Designing a helical minibinder for a streptococcal cytidine deaminase

The target is cytidine deaminase from Streptococcus, an enzyme that converts cytidine to uridine. The site is made largely of loops, with some helix and strand, and mixes exposed aromatic rings, aliphatic side chains and charges. The binder has 89 residues and meets it with two helices.

Target sequence: MATTDLIDLSIEVSKKAYVPYSHFPIGAVLVAKDGQVFTGVNIENASFGLTNCGERTAIFKAVSEGVLEFSELIVYGETAKPVSPCGACRQVMAEFFEEDLRVTLVAKDKSTVEMTVGELLPYSFTDLN

Starting binder: SLRKMLIWYAQARRELLLDREELERRYRFLRRREAELEAELERNPSPEVEKKLEKVRRYIRGTAAILDMVEEKLYRIYIFAQEVEEEMV

Predicted structure:
Amino acid sequence: MATTDLIDLSIEVSKKAYVPYSHFPIGAVLVAKDGQVFTGVNIENASFGLTNCGERTAIFKAVSEGVLEFSELIVYGETAKPVSPCGACRQVMAEFFEEDLRVTLVAKDKSTVEMTVGELLPYSFTDLN
Amino acid sequence: SLRKMLIWYAQARRELLLDREELERRYRFLRRREAELEAELERNPSPEVEKKLEKVRRYIRGTAAILDMVEEKLYRIYIFAQEVEEEMV
């Protein structure tokens, strides 16, 4: 389970989100196996296709530093229920994460849903044939 | 502008609907796979097939959870669009 400190960090970073269209602040905390921590927030654009989600921001920061091995991801949404990563972010997660990487989705009241990447991105169902 | 926001919401809604359609197809595939593995277990009990079935069931639950979250996002986009339209009147 994600620690209280990591959940609190995801909430705190979400306050920097740029979300004038959705009003859905997202804060992401990505933990590397070596203990490094990378944060990201969603950054919306008037052109929807140029919007960058918080999970993707954290992943690209880590990868741009040469960090490719991760232990967990925490995603906070300022919403009544935990939010899933968007389709684009789930595709990016599929590129860089192991199927069993733990993902904790956190709602406004700090309630959580914990899933693995495989559970979030069941397109790997071809491995189940 | 308010019109720009409505255009943004329409684009967001389109992407969410495409995501939902993909997730629904995967859900149907996983349910079919579940039935196949259940039938296999009935014919030939096997720890290996039991493990596959448990994994498929986890993926079914995960896909259903994501679908619920997509529906919530669609609802919120609808509400925000209504609020913007109300301000334009």

All structures and outcomes here are computed, with binding effects judged from predicted complexes and never measured. Each design is compared with the parent sequence, meaning the best one so far.

We begin with Phe29→Asn + Arg76→Asn, which is predicted to be neutral. In the binder's first helix, position 29 gives up its packing on the target's Phe125, and in the second, position 76 lets go of the target's Phe24. Binder Tyr9 picks up contacts with the target's Ser22, which may compensate. The parent sequence stays.

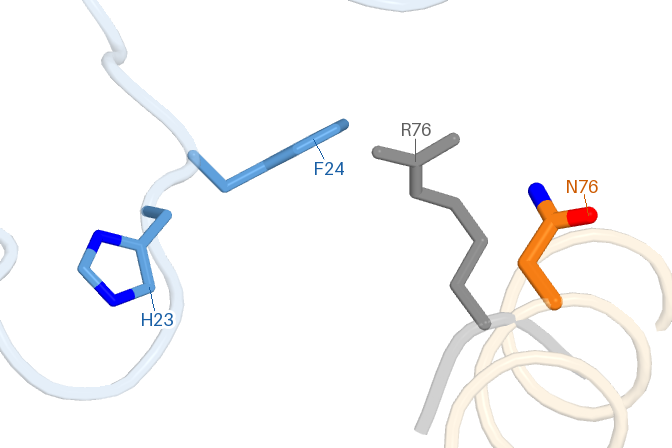
Arg76→Asn beside the target's His23 and Phe24, with the old side chain gray, the new one orange and target residues blue. Each close-up shows one of several predicted models, with close polar atoms joined by dashes; the description keeps to bonds found in a majority of the models.

Leu23→Ile + Phe29→Tyr, both in the first helix, ranks about the same and is not kept. Either aliphatic residue at 23 only grazes the target's Arg90, while tyrosine at 29 leaves the target's Phe125. Again, that aromatic pairing looks dispensable.

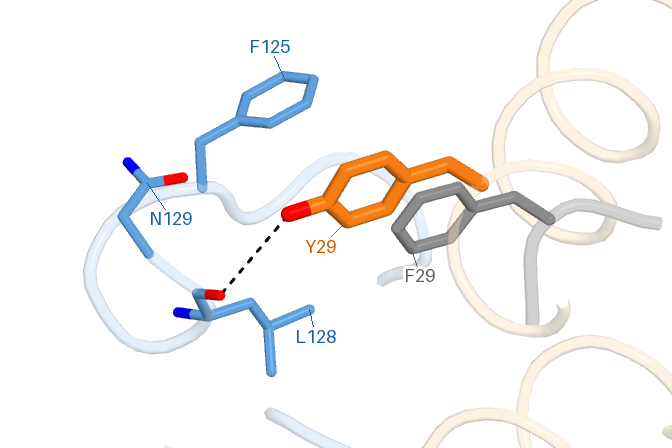
Phe29→Tyr with the target's Phe125, Leu128 and Asn129.

For Glu72→Asp, in the second helix, the predicted effect is neutral. Glutamate has no lasting partner, whereas aspartate forms a salt bridge with the target's Lys81. Exposed charge pairs often gain little over contact with water, which may apply here. We leave it behind.

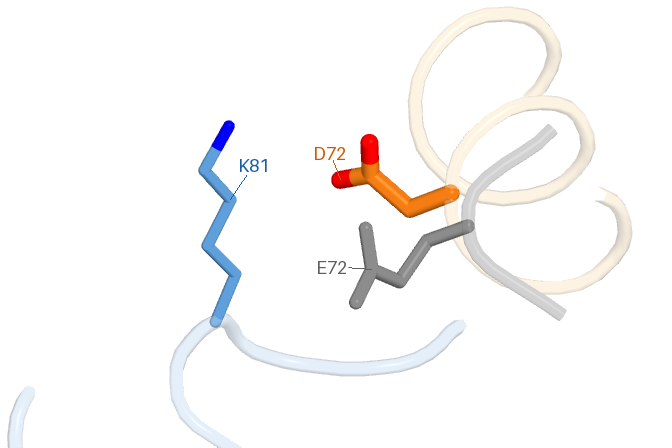
Glu72→Asp with the target's Lys81.

Glu15→Ala + Thr63→Arg leaves the ranking essentially unchanged, so it too is dropped. Alanine in the first helix still rests on the target's Phe48. In the second, arginine reaches the backbone of the target's Gly118, Glu119 and Leu121, making hydrogen bonds that threonine lacks. Packing lost by binder Arg26 and Val56 may offset them.

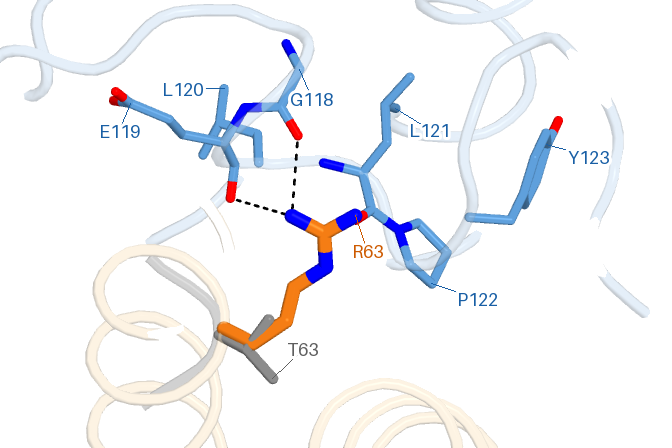
Thr63→Arg along the target's Gly118 to Tyr123.

Next, Arg26→Pro + Lys55→Ala is predicted to be neutral. In the first helix, arginine hydrogen-bonds to the backbone of the target's Pro122 and lies against Tyr123 and Phe125; proline only packs on Pro122. In the second, alanine loses lysine's salt bridge to the target's Glu99. Binder Leu30 and Tyr59 now meet the target's Phe125, perhaps making up the difference. The parent sequence stands.

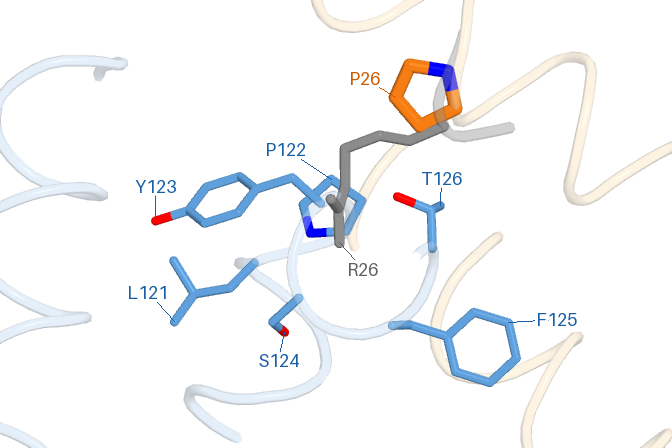
Arg26→Pro beside the target's Leu121 to Thr126.

Asp19→Pro + Arg26→Asp ranks worse and is discarded. The model no longer places the binder reliably, so the new contacts are unknown. These first-helix edits remove Asp19's salt bridge to the target's Arg90, introduce a helix-disrupting residue, and put an acid where arginine donates a hydrogen bond to the target's backbone. Any of these could contribute.

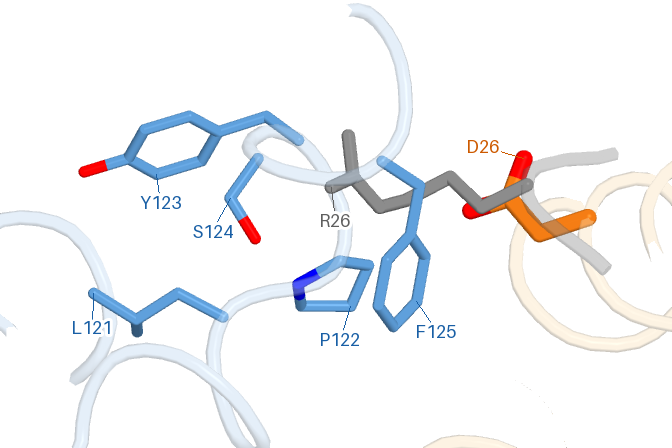
Arg26→Asp beside the target's Leu121 to Phe125.

Trp8→Met + Arg26→Ile is predicted to be deleterious, with no dependable docking arrangement, and is set aside. In the first helix, tryptophan nestles among the target's Tyr21, Ser22, Glu44, Ala46 and Phe48 and hydrogen-bonds to the Asn45 backbone. Methionine has neither the broad ring nor its donor. Since position 26 tolerates proline in an earlier design, tryptophan's loss is the likelier cause, though it is not tested alone.

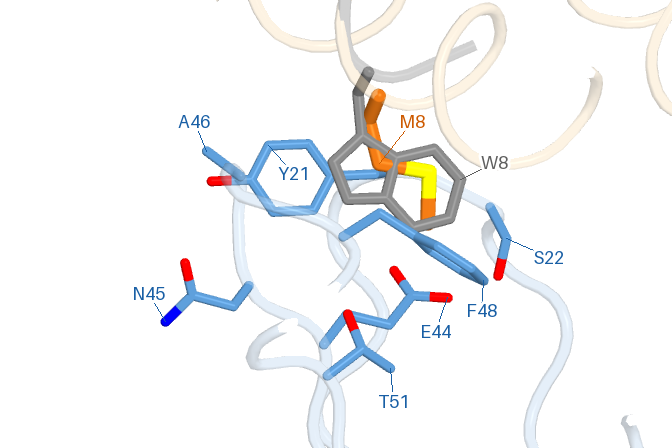
Trp8→Met amid the target's Tyr21, Ser22, Glu44, Asn45, Ala46 and Phe48.

With Tyr59→Asp + Thr63→Glu, the predicted effect is negative, and the parent sequence remains. The binder's placement becomes uncertain. Tyrosine, in the second helix, hydrogen-bonds to the target's Glu99 and covers Gly118, Glu119 and Leu128, while threonine lies just within reach of Glu119. Adding acids near these glutamates plausibly brings repulsion, on top of losing the ring.

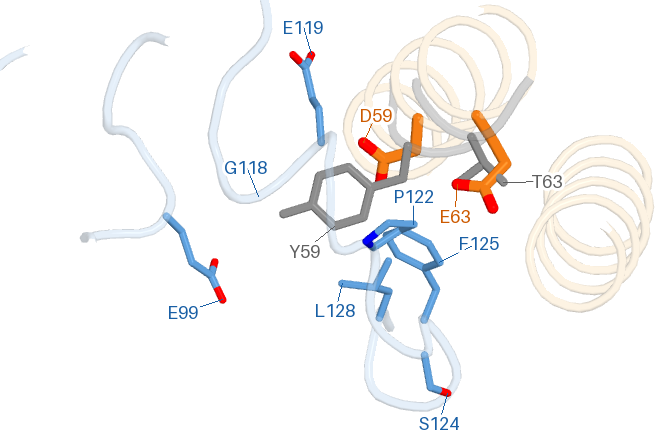
Tyr59→Asp + Thr63→Glu near the target's Glu99, Gly118, Glu119 and Leu128.

Leu23→Phe + Phe80→Leu ranks better and becomes the parent sequence. Where leucine merely brushes the target's Arg90, phenylalanine packs against Arg90, Leu120 and Pro122. Late in the second helix, position 80 trades the target's Phe24 for Ser22. Binder Arg26 also gains a hydrogen bond to the target's Glu119 backbone, although binder Lys55 and Tyr59 release Glu99. A ring filling spare room is an attractive explanation, but the two edits cannot be separated.

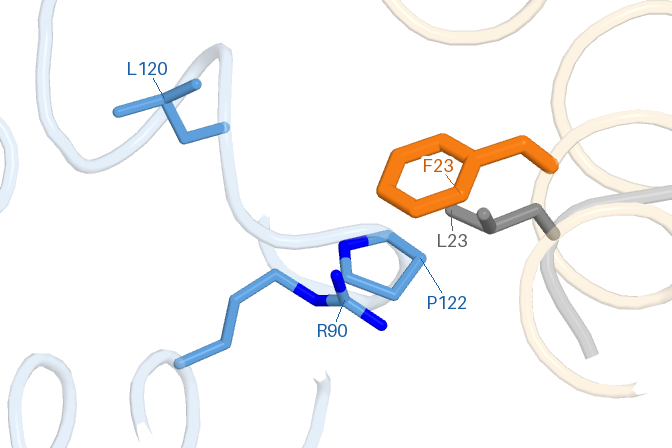
Leu23→Phe with the target's Arg90, Leu120 and Pro122.

Phe29→Trp + Arg58→Leu is predicted to destabilize the complex and is not adopted. Tryptophan keeps the target's Phe125 and adds Leu128. Leucine, in the second helix, still touches the target's Glu119 but cannot reproduce arginine's salt bridge. Losing that charge partner may be the cost, though the bulkier ring could also disturb the fit.

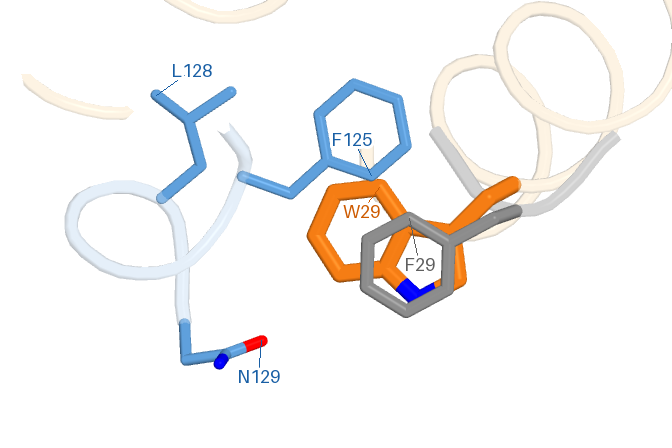
Phe29→Trp with the target's Phe125, Leu128 and Asn129.

Gly62→Trp + Ile66→Val, a turn apart on the second helix, ranks worse, and we keep the parent sequence. Glycine scarcely reaches the target's Met115. Tryptophan covers Met115 and Leu120, which are isoleucine's former partners, while valine meets the target's Ser84. Binder Arg26 loses backbone hydrogen bonds and Met69 leaves the target's Leu105, suggesting that the large ring may wedge the surfaces apart.

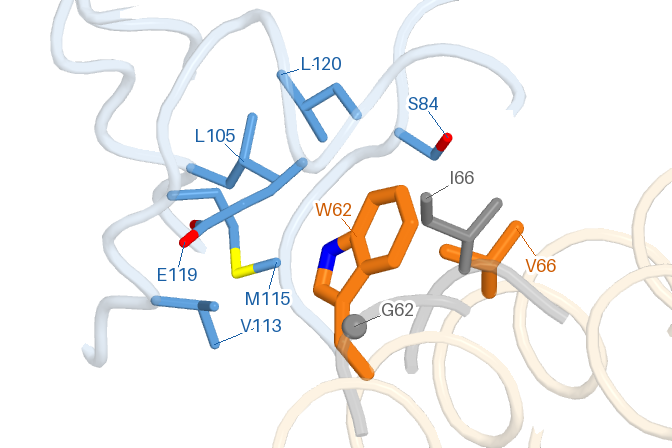
Gly62→Trp + Ile66→Val with the target's Ser84, Met115, Glu119 and Leu120.

On its own, Phe29→Ile is predicted to be neutral and is not carried forward. Isoleucine packs against the target's Phe125 as phenylalanine does, so this first-helix position seems not to need a ring.

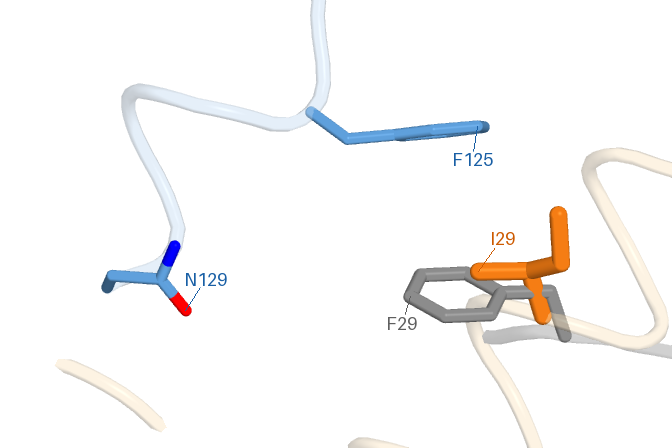
Phe29→Ile with the target's Phe125 and Asn129.

Lys55→Arg makes no appreciable difference to the ranking, and lysine stays. Both side chains extend from the second helix to form a salt bridge with the target's Asp127 and lie against Leu128, so they appear to do the same job.

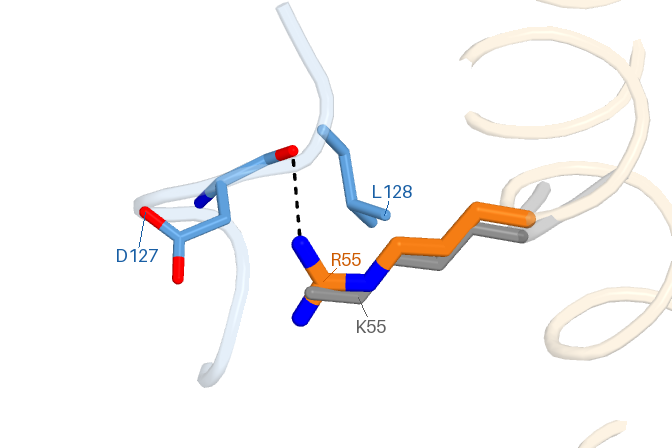
Lys55→Arg with the target's Asp127 and Leu128.

Tyr9→Ile + Met69→Tyr is predicted to be strongly deleterious and is abandoned. No trustworthy arrangement of the complex emerges. In the first helix, Tyr9 packs on the target's Tyr21 and hydrogen-bonds to its backbone, a bond isoleucine's side chain cannot make. In the second, flexible methionine fits among the target's Pro82, Val83, Ser84 and Leu105, where a rigid ring may not. Either edit could be responsible.

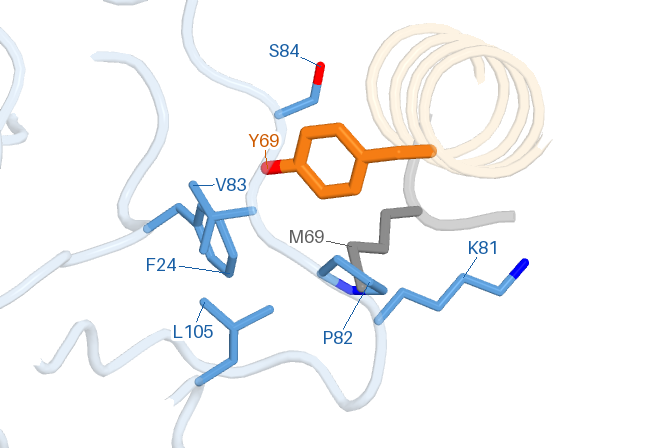
Met69→Tyr beside the target's Lys81 to Ser84 and Leu105.

Gly62→Ala is predicted to stabilize the complex and enters the parent sequence. Where glycine hardly makes contact, the methyl group packs on the target's Met115 and Glu119. Alanine also favors a helix more than glycine does. Taken with the tryptophan design, this suggests a small gap that suits a small side chain.

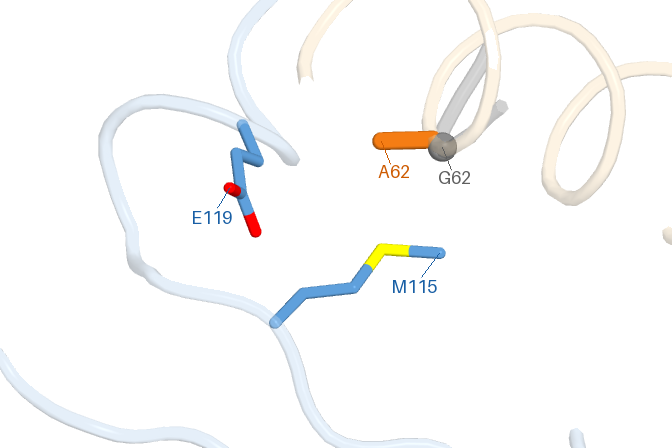
Gly62→Ala with the target's Met115 and Glu119.

Arg26→Thr + Met69→Leu ranks far worse, so it goes no further. Threonine keeps the target's Pro122 but loses Phe125 and arginine's hydrogen bonds to the Glu119 and Leu121 backbone. Leucine stays near the target's Pro82 and Ser84 without reaching Leu105 or Val113, and binder Ala62 loses the target's Met115. Methionine's reach may well matter, since both designs replacing it fall sharply, but each carries another edit.

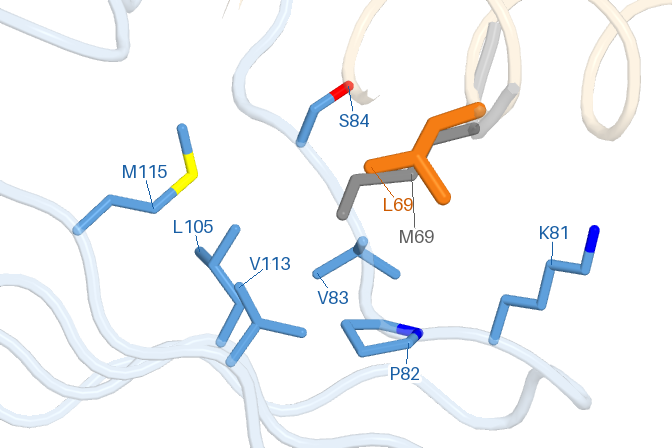
Met69→Leu with the target's Lys81 to Ser84, Leu105 and Val113.

For Ile66→Leu + Lys73→Ser, both in the second helix, the predicted effect is positive, and both edits are kept. Leucine shares isoleucine's target partners, Ser84, Met115 and Leu120, while serine largely withdraws from lysine's contact with the target's Val83. Binder Arg26 gains a hydrogen bond to the target's Leu120 backbone, and binder Phe23 slips off Leu120 and Pro122. These contacts do not clearly explain the gain, though leucine's greater preference for helices might help.

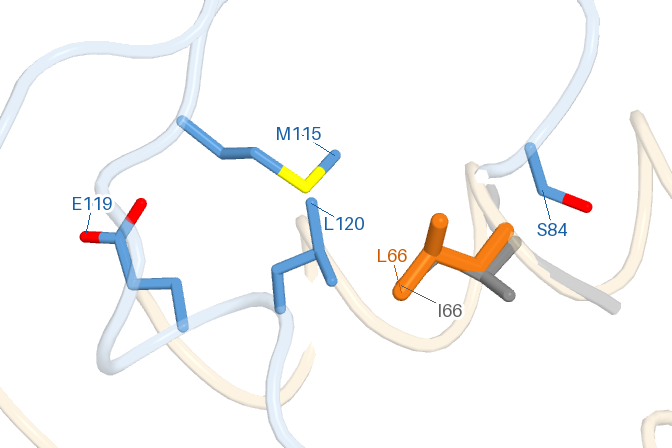
Ile66→Leu with the target's Ser84, Met115, Glu119 and Leu120.

That design is the best overall. It carries Leu23→Phe + Gly62→Ala + Ile66→Leu + Lys73→Ser + Phe80→Leu, ranks far better than the start, and has a confidently predicted interface.

Final binder: SLRKMLIWYAQARRELLLDREEFERRYRFLRRREAELEAELERNPSPEVEKKLEKVRRYIRATAALLDMVEESLYRIYILAQEVEEEMV

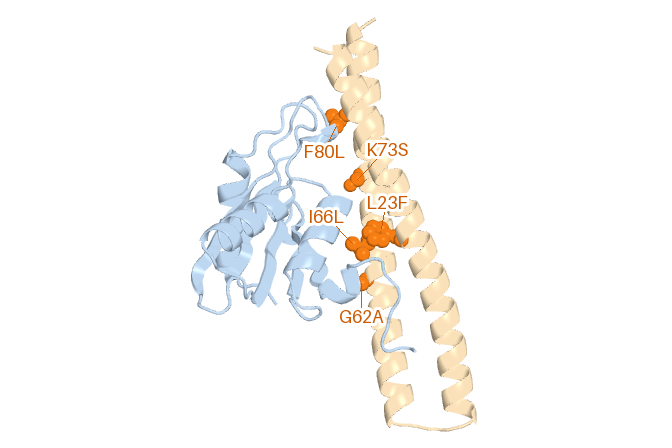
The whole final complex, with the target pale blue, the binder pale orange and side chains that differ from the start as orange spheres.

So what does this target want? On the binder's first helix, the predictions favor aromatics with hydrogen-bond donors, Trp8 and Tyr9, against the target's Tyr21 and Phe48 region. They also favor Phe23 and the acidic Asp19 beside the target's Arg90. Binder Arg26 engages the target's backbone from Glu119 to Leu121, although one design does without it, and position 29 is permissive.

On the second helix, the predictions favor small Ala62, aliphatic Leu66 and long, flexible Met69 across the target's Met115, Leu120, Leu105 and Val113, with binder Arg58 and Tyr59 facing its Glu119 and Glu99. They argue against acids near those glutamates, a large ring at binder position 62, proline at 19 together with an acid at 26, and replacing Trp8 or Met69. These cautions all come from paired edits, and the clearest single lesson is that filling a small gap with a small group is predicted to help.